The starting design is a 64-residue minibinder built from helices. Its target is the type IV pilus assembly protein PilZ from Sphaerotilaceae, or possibly one domain of it. Structures and outcomes here are all computed, and none of the binding effects described has been measured.

Target sequence: MSTGPLAQGSIDNRREPRYTVNWPARLDLGNGQLVEVKVRDISESGLGLRCERPLPEHARLKITVGVPDLHDPTRLQAVPGTVKLVFVVMSGHEWRLGAQWAELGEPARQLLKQWITKLRFG

Starting design: MLSKLSREEKKDIFWIVLIISNEMNISQEEAISRIKKLSLEEARELIKLHREGKEDFYEKFISQ

Predicted structure:
Amino acid sequence: MSTGPLAQGSIDNRREPRYTVNWPARLDLGNGQLVEVKVRDISESGLGLRCERPLPEHARLKITVGVPDLHDPTRLQAVPGTVKLVFVVMSGHEWRLGAQWAELGEPARQLLKQWITKLRFG
Amino acid sequence: MLSKLSREEKKDIFWIVLIISNEMNISQEEAISRIKKLSLEEARELIKLHREGKEDFYEKFISQ
């Protein structure tokens, strides 16, 4: 009956585990506007993002994530993809964006799975 | 040349280095070295093309 603040289109957003990270990223709004965001959590299907401005829900946007190298985390690598924003909410002084992968290359997918495994067991 | 770029332009170069390194399968150090060979005008055009979202925006400036 009551939908909690944790769900938009889903009763239990916690069914898929999420792992805390702090990775830089850029969203491409498609008109020469690149928006800096932070990736604050990852899961197999998506990203939790934070930024200073709201973006439209359901927008489909190109993203480049700076993912640390597994063996030398002081070095980042570019991970390109496309996400769909599934929720946009204000939390304190920042906007929280829920994003699902719409396009993600297989090497990038494997890198993220390896990070999830490391974060789960490490 | 890099010292003459604005703070925002330097952020663009940071991302461009990562993208070029990934797409050309070269080290970030090599990508930086190639970018440092550009004039200020060339670097600013590279940034402009990147922000416009052009596929392969770096090809005119960074040879394979």

How does this design sit on its target? Helix 1 does most of the work. The binder's Trp15 lies across the target's Pro24, Ala25, Arg26, Thr64, Val65 and Gly66, while Leu18 rests against Leu76. Beside them, Asp12 forms a salt bridge with Arg26. Helix 2 adds Gln28, whose side chain hydrogen-bonds to the backbone of Leu76, and Glu29, which forms a salt bridge with Arg75. On helix 3, His50 covers Leu34, and Arg51 sits close to Arg26, a target residue of the same charge. This design is the first baseline.

## Lys11, His50 and Arg51

What happens when Lys11Asp on helix 1 is combined with His50Tyr and Arg51Gln on helix 3?

This mutant ranks far lower in silico, so the baseline stays. Lys11 only grazes the target's Arg26, His50 covers Leu34, and Arg51 crowds Arg26 with like charge. The model finds no dependable placement for the mutant. Charge alone does not explain this: Asp11 brings a negative group towards Arg26, and Gln51 removes a positive one. The contacts leave the cause open.

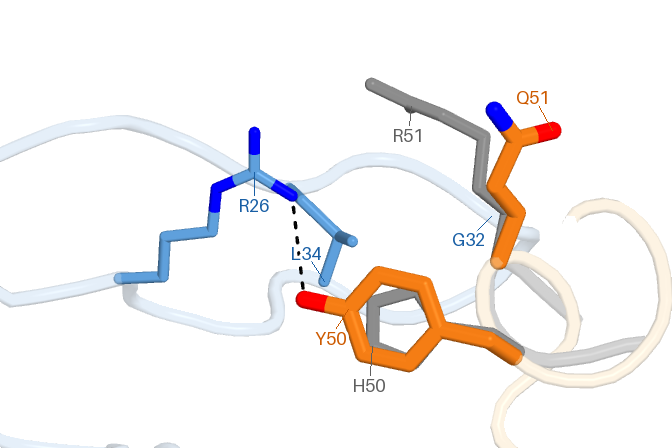
His50Tyr and Arg51Gln near the target's Arg26, Gly32 and Leu34, with the old side chains in gray, the new ones in orange and the target in blue. Each close-up shows one of several predicted models, with close polar atoms joined by dashes; the discussion ignores those that don't recur across predictions.

## Lys37, Glu59 and Ser63

Do swaps away from the interface matter? Take Lys37Gly on helix 2, Glu59Arg on helix 4 and Ser63Lys in a loop.

The mutant ranks level with the baseline in silico, and the baseline is kept. None of the three original residues has a lasting contact with the target, and neither do Gly37, Arg59 and Lys63. With nothing gained or lost at the interface, an unchanged ranking is unsurprising.

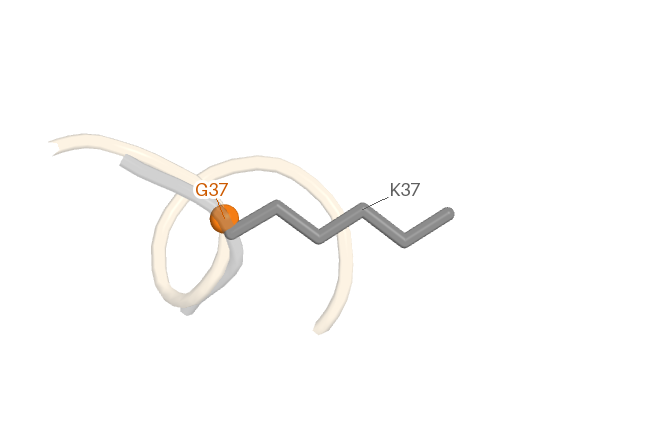
Lys37Gly, with no target residue close enough to be drawn.

## Asp12, Trp15 and Asn22

Can helix 1 take Asp12Tyr, Trp15Tyr and Asn22Lys together?

It underperforms the baseline by a wide margin in silico, and none of the swaps is kept. Asp12 pairs with the target's Arg26, Trp15 makes the broadest contact of the interface, and Asn22 brushes Ala78 and Pro80. The mutant's predicted position is too uncertain to show what replaces them. A likely contributor is the loss of negative charge opposite Arg26, though Trp15Tyr also shrinks the central side chain and the two effects cannot be separated.

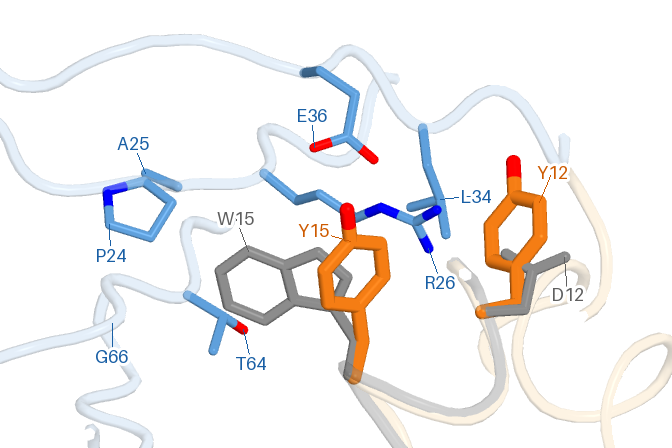
Trp15Tyr and Asp12Tyr, laid onto the earlier design's pose, near the target's Pro24, Ala25, Arg26, Leu34, Glu36, Thr64 and Gly66.

## Ile19, Asn22 and Glu29

What do Ile19Tyr and Asn22Leu on helix 1 do alongside Glu29Gln on helix 2?

Far lower in silico is where this mutant ranks; the baseline is unchanged. Ile19 lightly touches the target's Ala78, Asn22 lies by Ala78 and Pro80, and Glu29 pairs with Arg75. No trustworthy arrangement is predicted once all three are swapped. Gln29 is neutral and cannot keep the salt bridge, but the contacts do not show whether that, or either helix 1 swap, drives the fall.

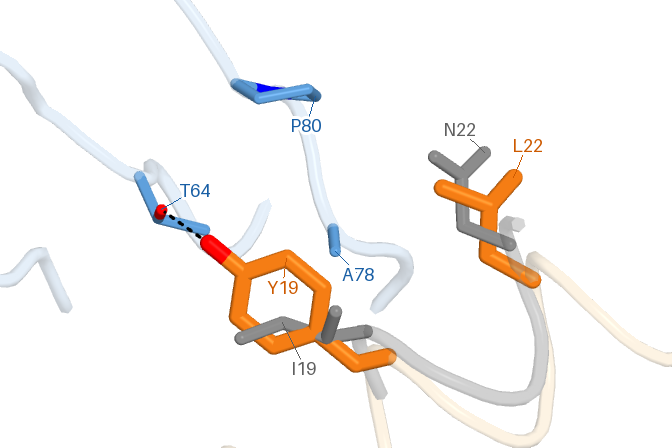
Asn22Leu and Ile19Tyr near the target's Thr64, Ala78 and Pro80.

## Asp12, Phe14 and Leu18

How does the baseline respond to Asp12Tyr, Phe14Met and Leu18Tyr, all on helix 1?

It outperforms this mutant by far in silico and remains the reference. Asp12 holds the salt bridge to the target's Arg26, Leu18 packs against Leu76, and Phe14 is just within reach of Leu76. With the swaps in place, the binder's modelled position becomes unreliable. Losing the charge at position 12 probably hurts, since neutral tyrosine cannot pair with arginine in the same way. The shares of Met14 and Tyr18 remain unknown.

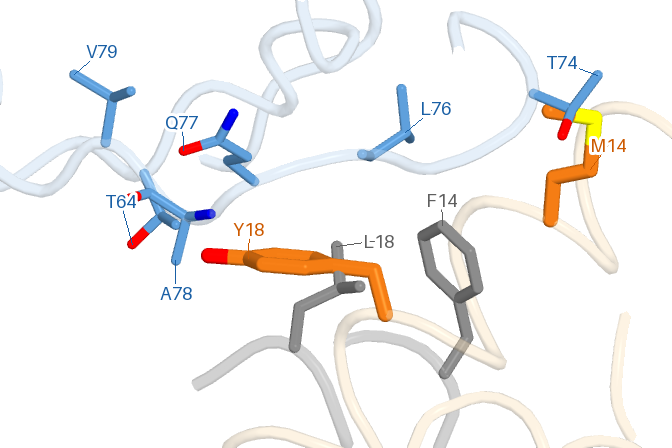
Leu18Tyr and Phe14Met near the target's Thr64, Thr74, Leu76, Gln77, Ala78 and Val79.

## Lys11, Asp12, Ile19 and Gln28

Suppose the charge at position 12 is kept with Asp12Glu, while Lys11Phe, Ile19Lys and, on helix 2, Gln28Asn are added. Where does the mutant rank?

Far below the baseline in silico, which therefore stands. Asp12 and Gln28 provide the salt bridge to the target's Arg26 and the hydrogen bond to the backbone of Leu76; Lys11 and Ile19 make only light contacts. The mutant has no settled predicted pose. One plausible problem is Lys19, which puts a charge where greasy isoleucine meets Ala78. The mixture cannot confirm it.

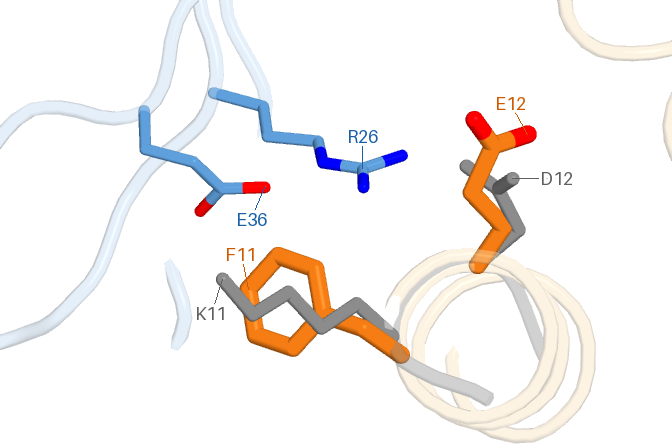
Lys11Phe and Asp12Glu, laid onto the earlier design's pose, near the target's Arg26 and Glu36.

## Asp12, Ile19 and Glu29

What if both acidic partners change, with Asp12Ala on helix 1 and Glu29Lys on helix 2, plus the mild Ile19Val?

The mutant underperforms heavily in silico, and the baseline carries on. Asp12 and Glu29 each pair with a target arginine, Arg26 and Arg75 respectively, and Ile19 lightly meets Ala78. The model cannot place this version with confidence. Charge offers a reasonable inference: Ala12 has none to offer Arg26, and Lys29 would face Arg75 with the same sign.

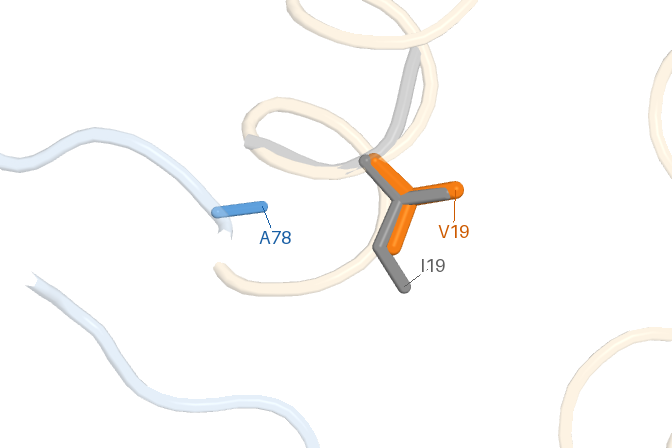
Ile19Val, laid onto the earlier design's pose, near the target's Ala78.

## Asp12, Leu18, Ile19 and Arg51

Does easing the like-charge crowding with Arg51Asn help when Asp12Tyr, Leu18Met and Ile19Val come with it?

Not in this company: the mutant ranks far lower in silico, and no swap is carried forward. Asn51 removes a positive charge near the target's Arg26, but Tyr12 also removes the negative charge that pairs with it. Met18 and Val19 replace greasy residues with other greasy ones beside Leu76 and Ala78. Where the binder would sit is left unclear, and the missing acid is the likelier culprit.

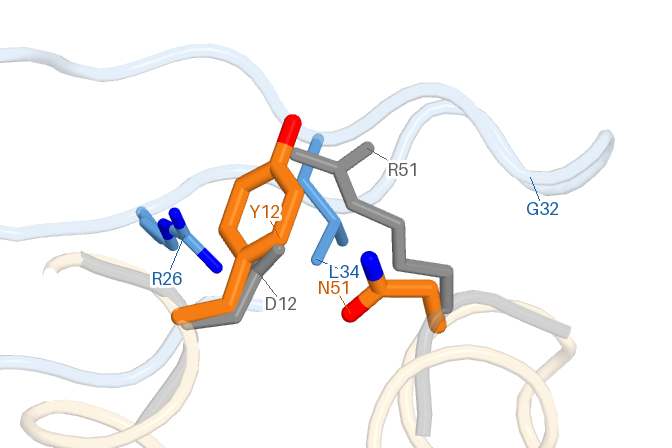
Arg51Asn and Asp12Tyr, laid onto the earlier design's pose, near the target's Arg26, Gly32 and Leu34.

## Asp12, Leu18 and Arg51

Is there room for a larger aromatic at position 18? The mutant pairs Leu18Trp with Asp12Glu on helix 1 and Arg51His on helix 3.

In silico it falls far behind the baseline, which is retained. Leu18 packs on the target's Leu76, Asp12 bridges to Arg26, and Arg51 stands near that same arginine. The new side chains have no reliable predicted contacts. Since Glu12 keeps the negative charge, tryptophan's much greater bulk may be part of the trouble, though Glu12 and His51 cannot be cleared.

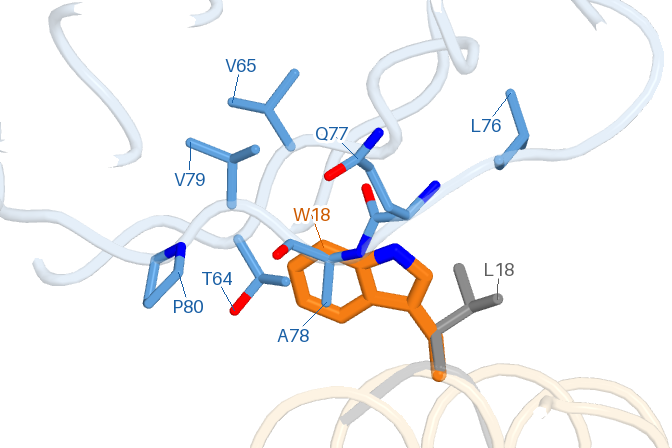
Leu18Trp, laid onto the earlier design's pose, near the target's Thr64, Val65, Leu76, Gln77, Ala78, Val79 and Pro80.

## Asp12, Leu18, His50 and Glu55

How much do near-lookalikes preserve? Here Asp12Asn and Leu18Ile on helix 1 join His50Asn on helix 3 and Glu55Asp in a loop.

Too little, it seems, as the mutant ranks far lower in silico and the baseline holds. Asn12 is close to aspartate in size but has no charge for the target's Arg26, which may well matter. Ile18 stays greasy beside Leu76, Asn50 gives up the ring over Leu34, and Glu55 has no lasting contact to begin with. The prediction does not fix the mutant in one place, so the swaps cannot be ranked by blame.

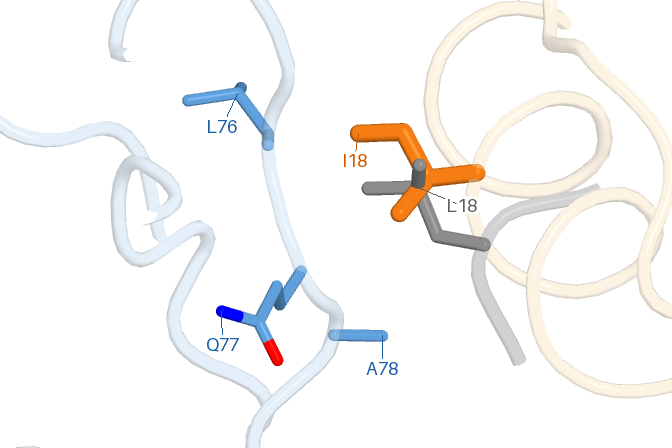
Leu18Ile near the target's Leu76, Gln77 and Ala78.

## Lys11, Asn22 and Glu29

Do fuller contacts mean a better ranking? The swaps are Lys11Leu and Asn22Tyr on helix 1 and Glu29Asp on helix 2.

The mutant ranks lower in silico, a plain drop rather than a collapse, and the baseline stays. This time the contacts can be read. Leu11 packs on the target's Glu36, Tyr22 packs on Pro80, and Asp29 keeps the salt bridge to Arg75. These look like gains, so the contacts do not account for the drop. One possible weakness is that Leu11 offers the charged Glu36 no opposite charge.

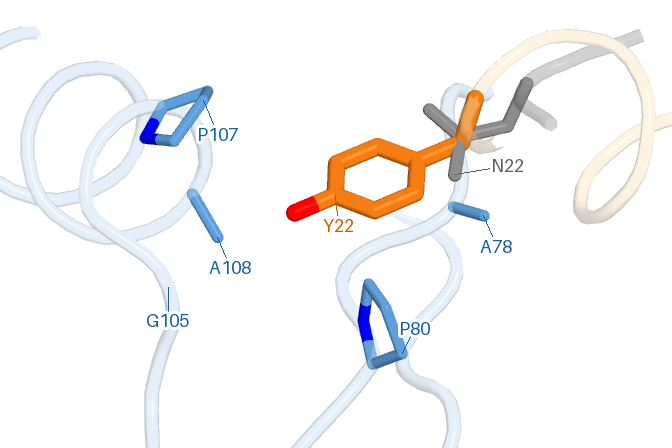
Asn22Tyr near the target's Ala78, Pro80, Gly105, Pro107 and Ala108.

## Asp12, Leu18, Glu29 and Glu55

What follows from Asp12Pro and Leu18Phe on helix 1, Glu29Asp on helix 2 and Glu55Met in a loop?

A steep fall in silico follows, and the baseline is untouched. Pro12 has no charge to pair with the target's Arg26, a likely part of the problem. Phe18 brings a bulkier ring to Leu76, Asp29 retains its acid, and Glu55 starts without a steady contact. The model gives no firm position for the combination, so the individual effects stay hidden.

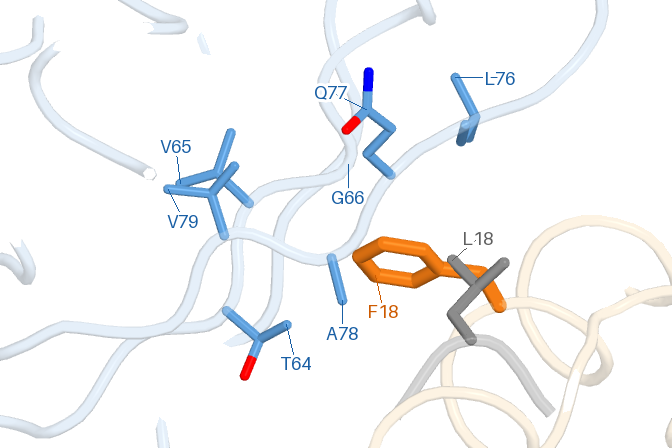
Leu18Phe near the target's Thr64, Val65, Gly66, Leu76, Gln77, Ala78 and Val79.

## Asn25, Leu49 and Glu59

Can swaps that never meet the target shift the ranking? Asn25Gly is in a loop, Leu49Gly on helix 3 and Glu59Lys on helix 4.

They can: the mutant ranks higher in silico and becomes the baseline, carrying all three swaps forward. Neither the old residues nor Gly25, Gly49 and Lys59 hold a steady contact with the target. The contacts therefore do not explain the gain, and no single swap can claim it.

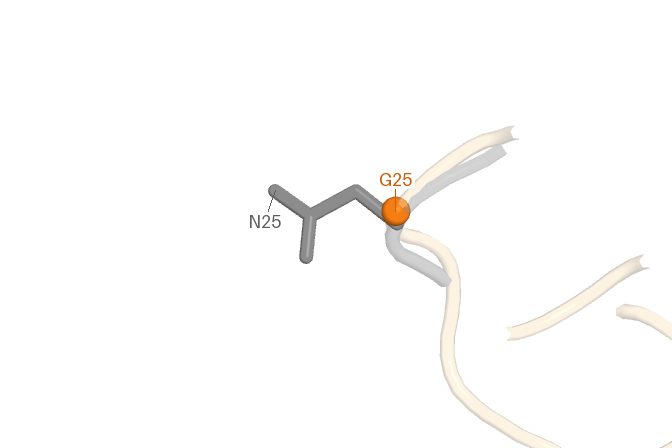
Asn25Gly, with no target residue close enough to be drawn.

## Lys4, Asn22, Gln28 and His50

What does the new baseline make of Lys4Leu in a loop, Asn22Thr on helix 1, Gln28Asn on helix 2 and His50Tyr on helix 3?

This mutant outperforms it in silico, and all four swaps join the baseline. Thr22 packs on the target's Gln77 and hydrogen-bonds to the backbone of Ala78, where Asn22 made only light contact. Asn28 keeps the hydrogen bond to the backbone of Leu76. Tyr50 still packs on Leu34 and hydrogen-bonds to Arg26, as His50 does in this baseline. Trp15 gains a hydrogen bond to Glu36, while Glu29 loses its salt bridge to Arg75. The firmer hold at position 22 may help, but the swaps arrive together.

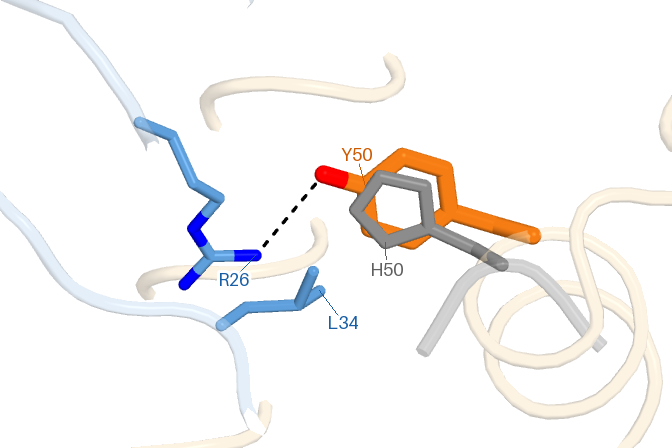
His50Tyr near the target's Arg26 and Leu34.

## Thr22, Leu46 and Tyr50

How does the baseline fare if Thr22Asn reverses one recent swap, while Leu46Val and Tyr50Ala alter helix 3?

The mutant underperforms by a large margin in silico, so Thr22, Leu46 and Tyr50 stay. Leu46 has no steady target contact, but the other two do: Thr22 holds Gln77 and the backbone of Ala78, and Tyr50 holds Arg26 and Leu34. Confidence in the pose disappears. Alanine's small, nonpolar side chain cannot replace tyrosine's ring or its hydrogen bond, which probably contributes.

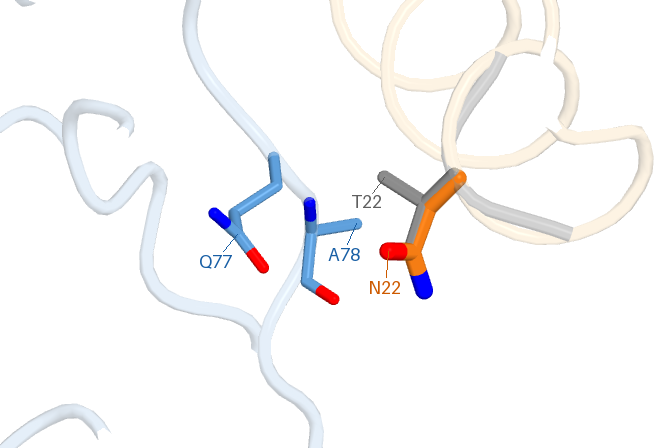
Thr22Asn, laid onto the earlier design's pose, near the target's Gln77 and Ala78.

## Ser3, Ile20 and Ile32

What comes of three quiet swaps, Ser3Asn in a loop, Ile20Val on helix 1 and Ile32Leu on helix 2?

The mutant ranks higher in silico and takes over as the baseline with all three included. None of these positions has a steady contact with the target before or after. Ile20Val and Ile32Leu exchange one greasy side chain for another, and Ser3Asn one polar side chain for another. The interface contacts give no reason for the gain.

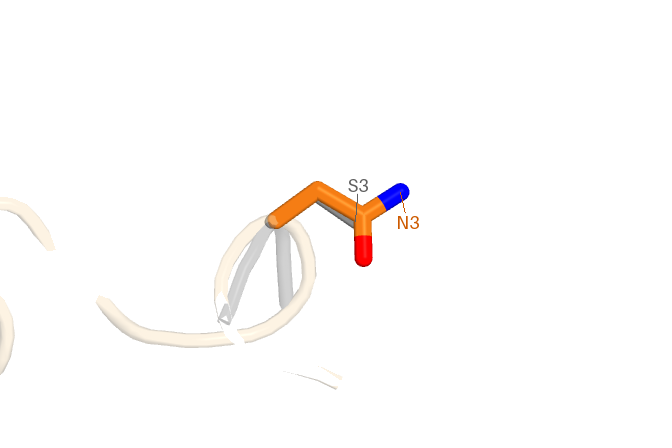
Ser3Asn, with no target residue close enough to be drawn.

## What this target wants from a binder

The last baseline is the best design overall, and it ranks far higher in silico than the start.

Final design: MLNLLSREEKKDIFWIVLIVSTEMGISNEEALSRIKKLSLEEARELIKGYREGKEDFYKKFISQ

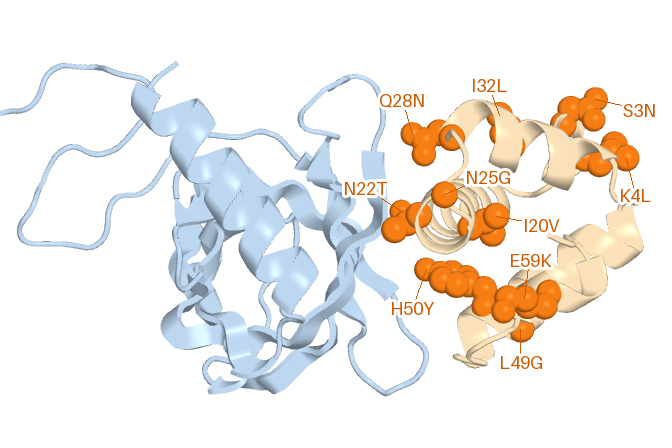
The whole final complex, with the target in pale blue, the binder in pale orange and the side chains that differ from the start as orange spheres.

Which positions carry its modelled interface? Trp15 is the broad centre, and the predictions favor keeping it; its one replacement, tyrosine, appears only in a mixed mutant that falls far. Position 12 favors aspartate opposite the target's Arg26. Every mutant that changes it ranks far lower, even with glutamate, though other swaps are always present. Leucine is favored at position 18 against Leu76, with the same caution about mixed swaps.

Around this core, Thr22 suits Gln77 and the backbone of Ala78, and a small amide at position 28, Gln or Asn, can reach the backbone of Leu76. Position 50 favors a ring that can also hydrogen-bond, covering Leu34 and meeting Arg26. Lys11 packs on Glu36 and Phe14 on Pro24 in the final model, so both are sensible to keep.

What should be avoided? The predictions speak against giving up the acid facing Arg26, and against trimming position 50 to alanine. A positive charge facing Arg75 also looks risky. The salt bridge from Glu29 to Arg75 seems dispensable, since a higher-ranking mutant loses it. Arg51 stays close to Arg26 despite the like charge, and no mutant that replaces it ranks higher, though none tests it alone. Finally, swaps far from the interface deserve a try: some leave the ranking level and others raise it, for reasons the contacts do not reveal.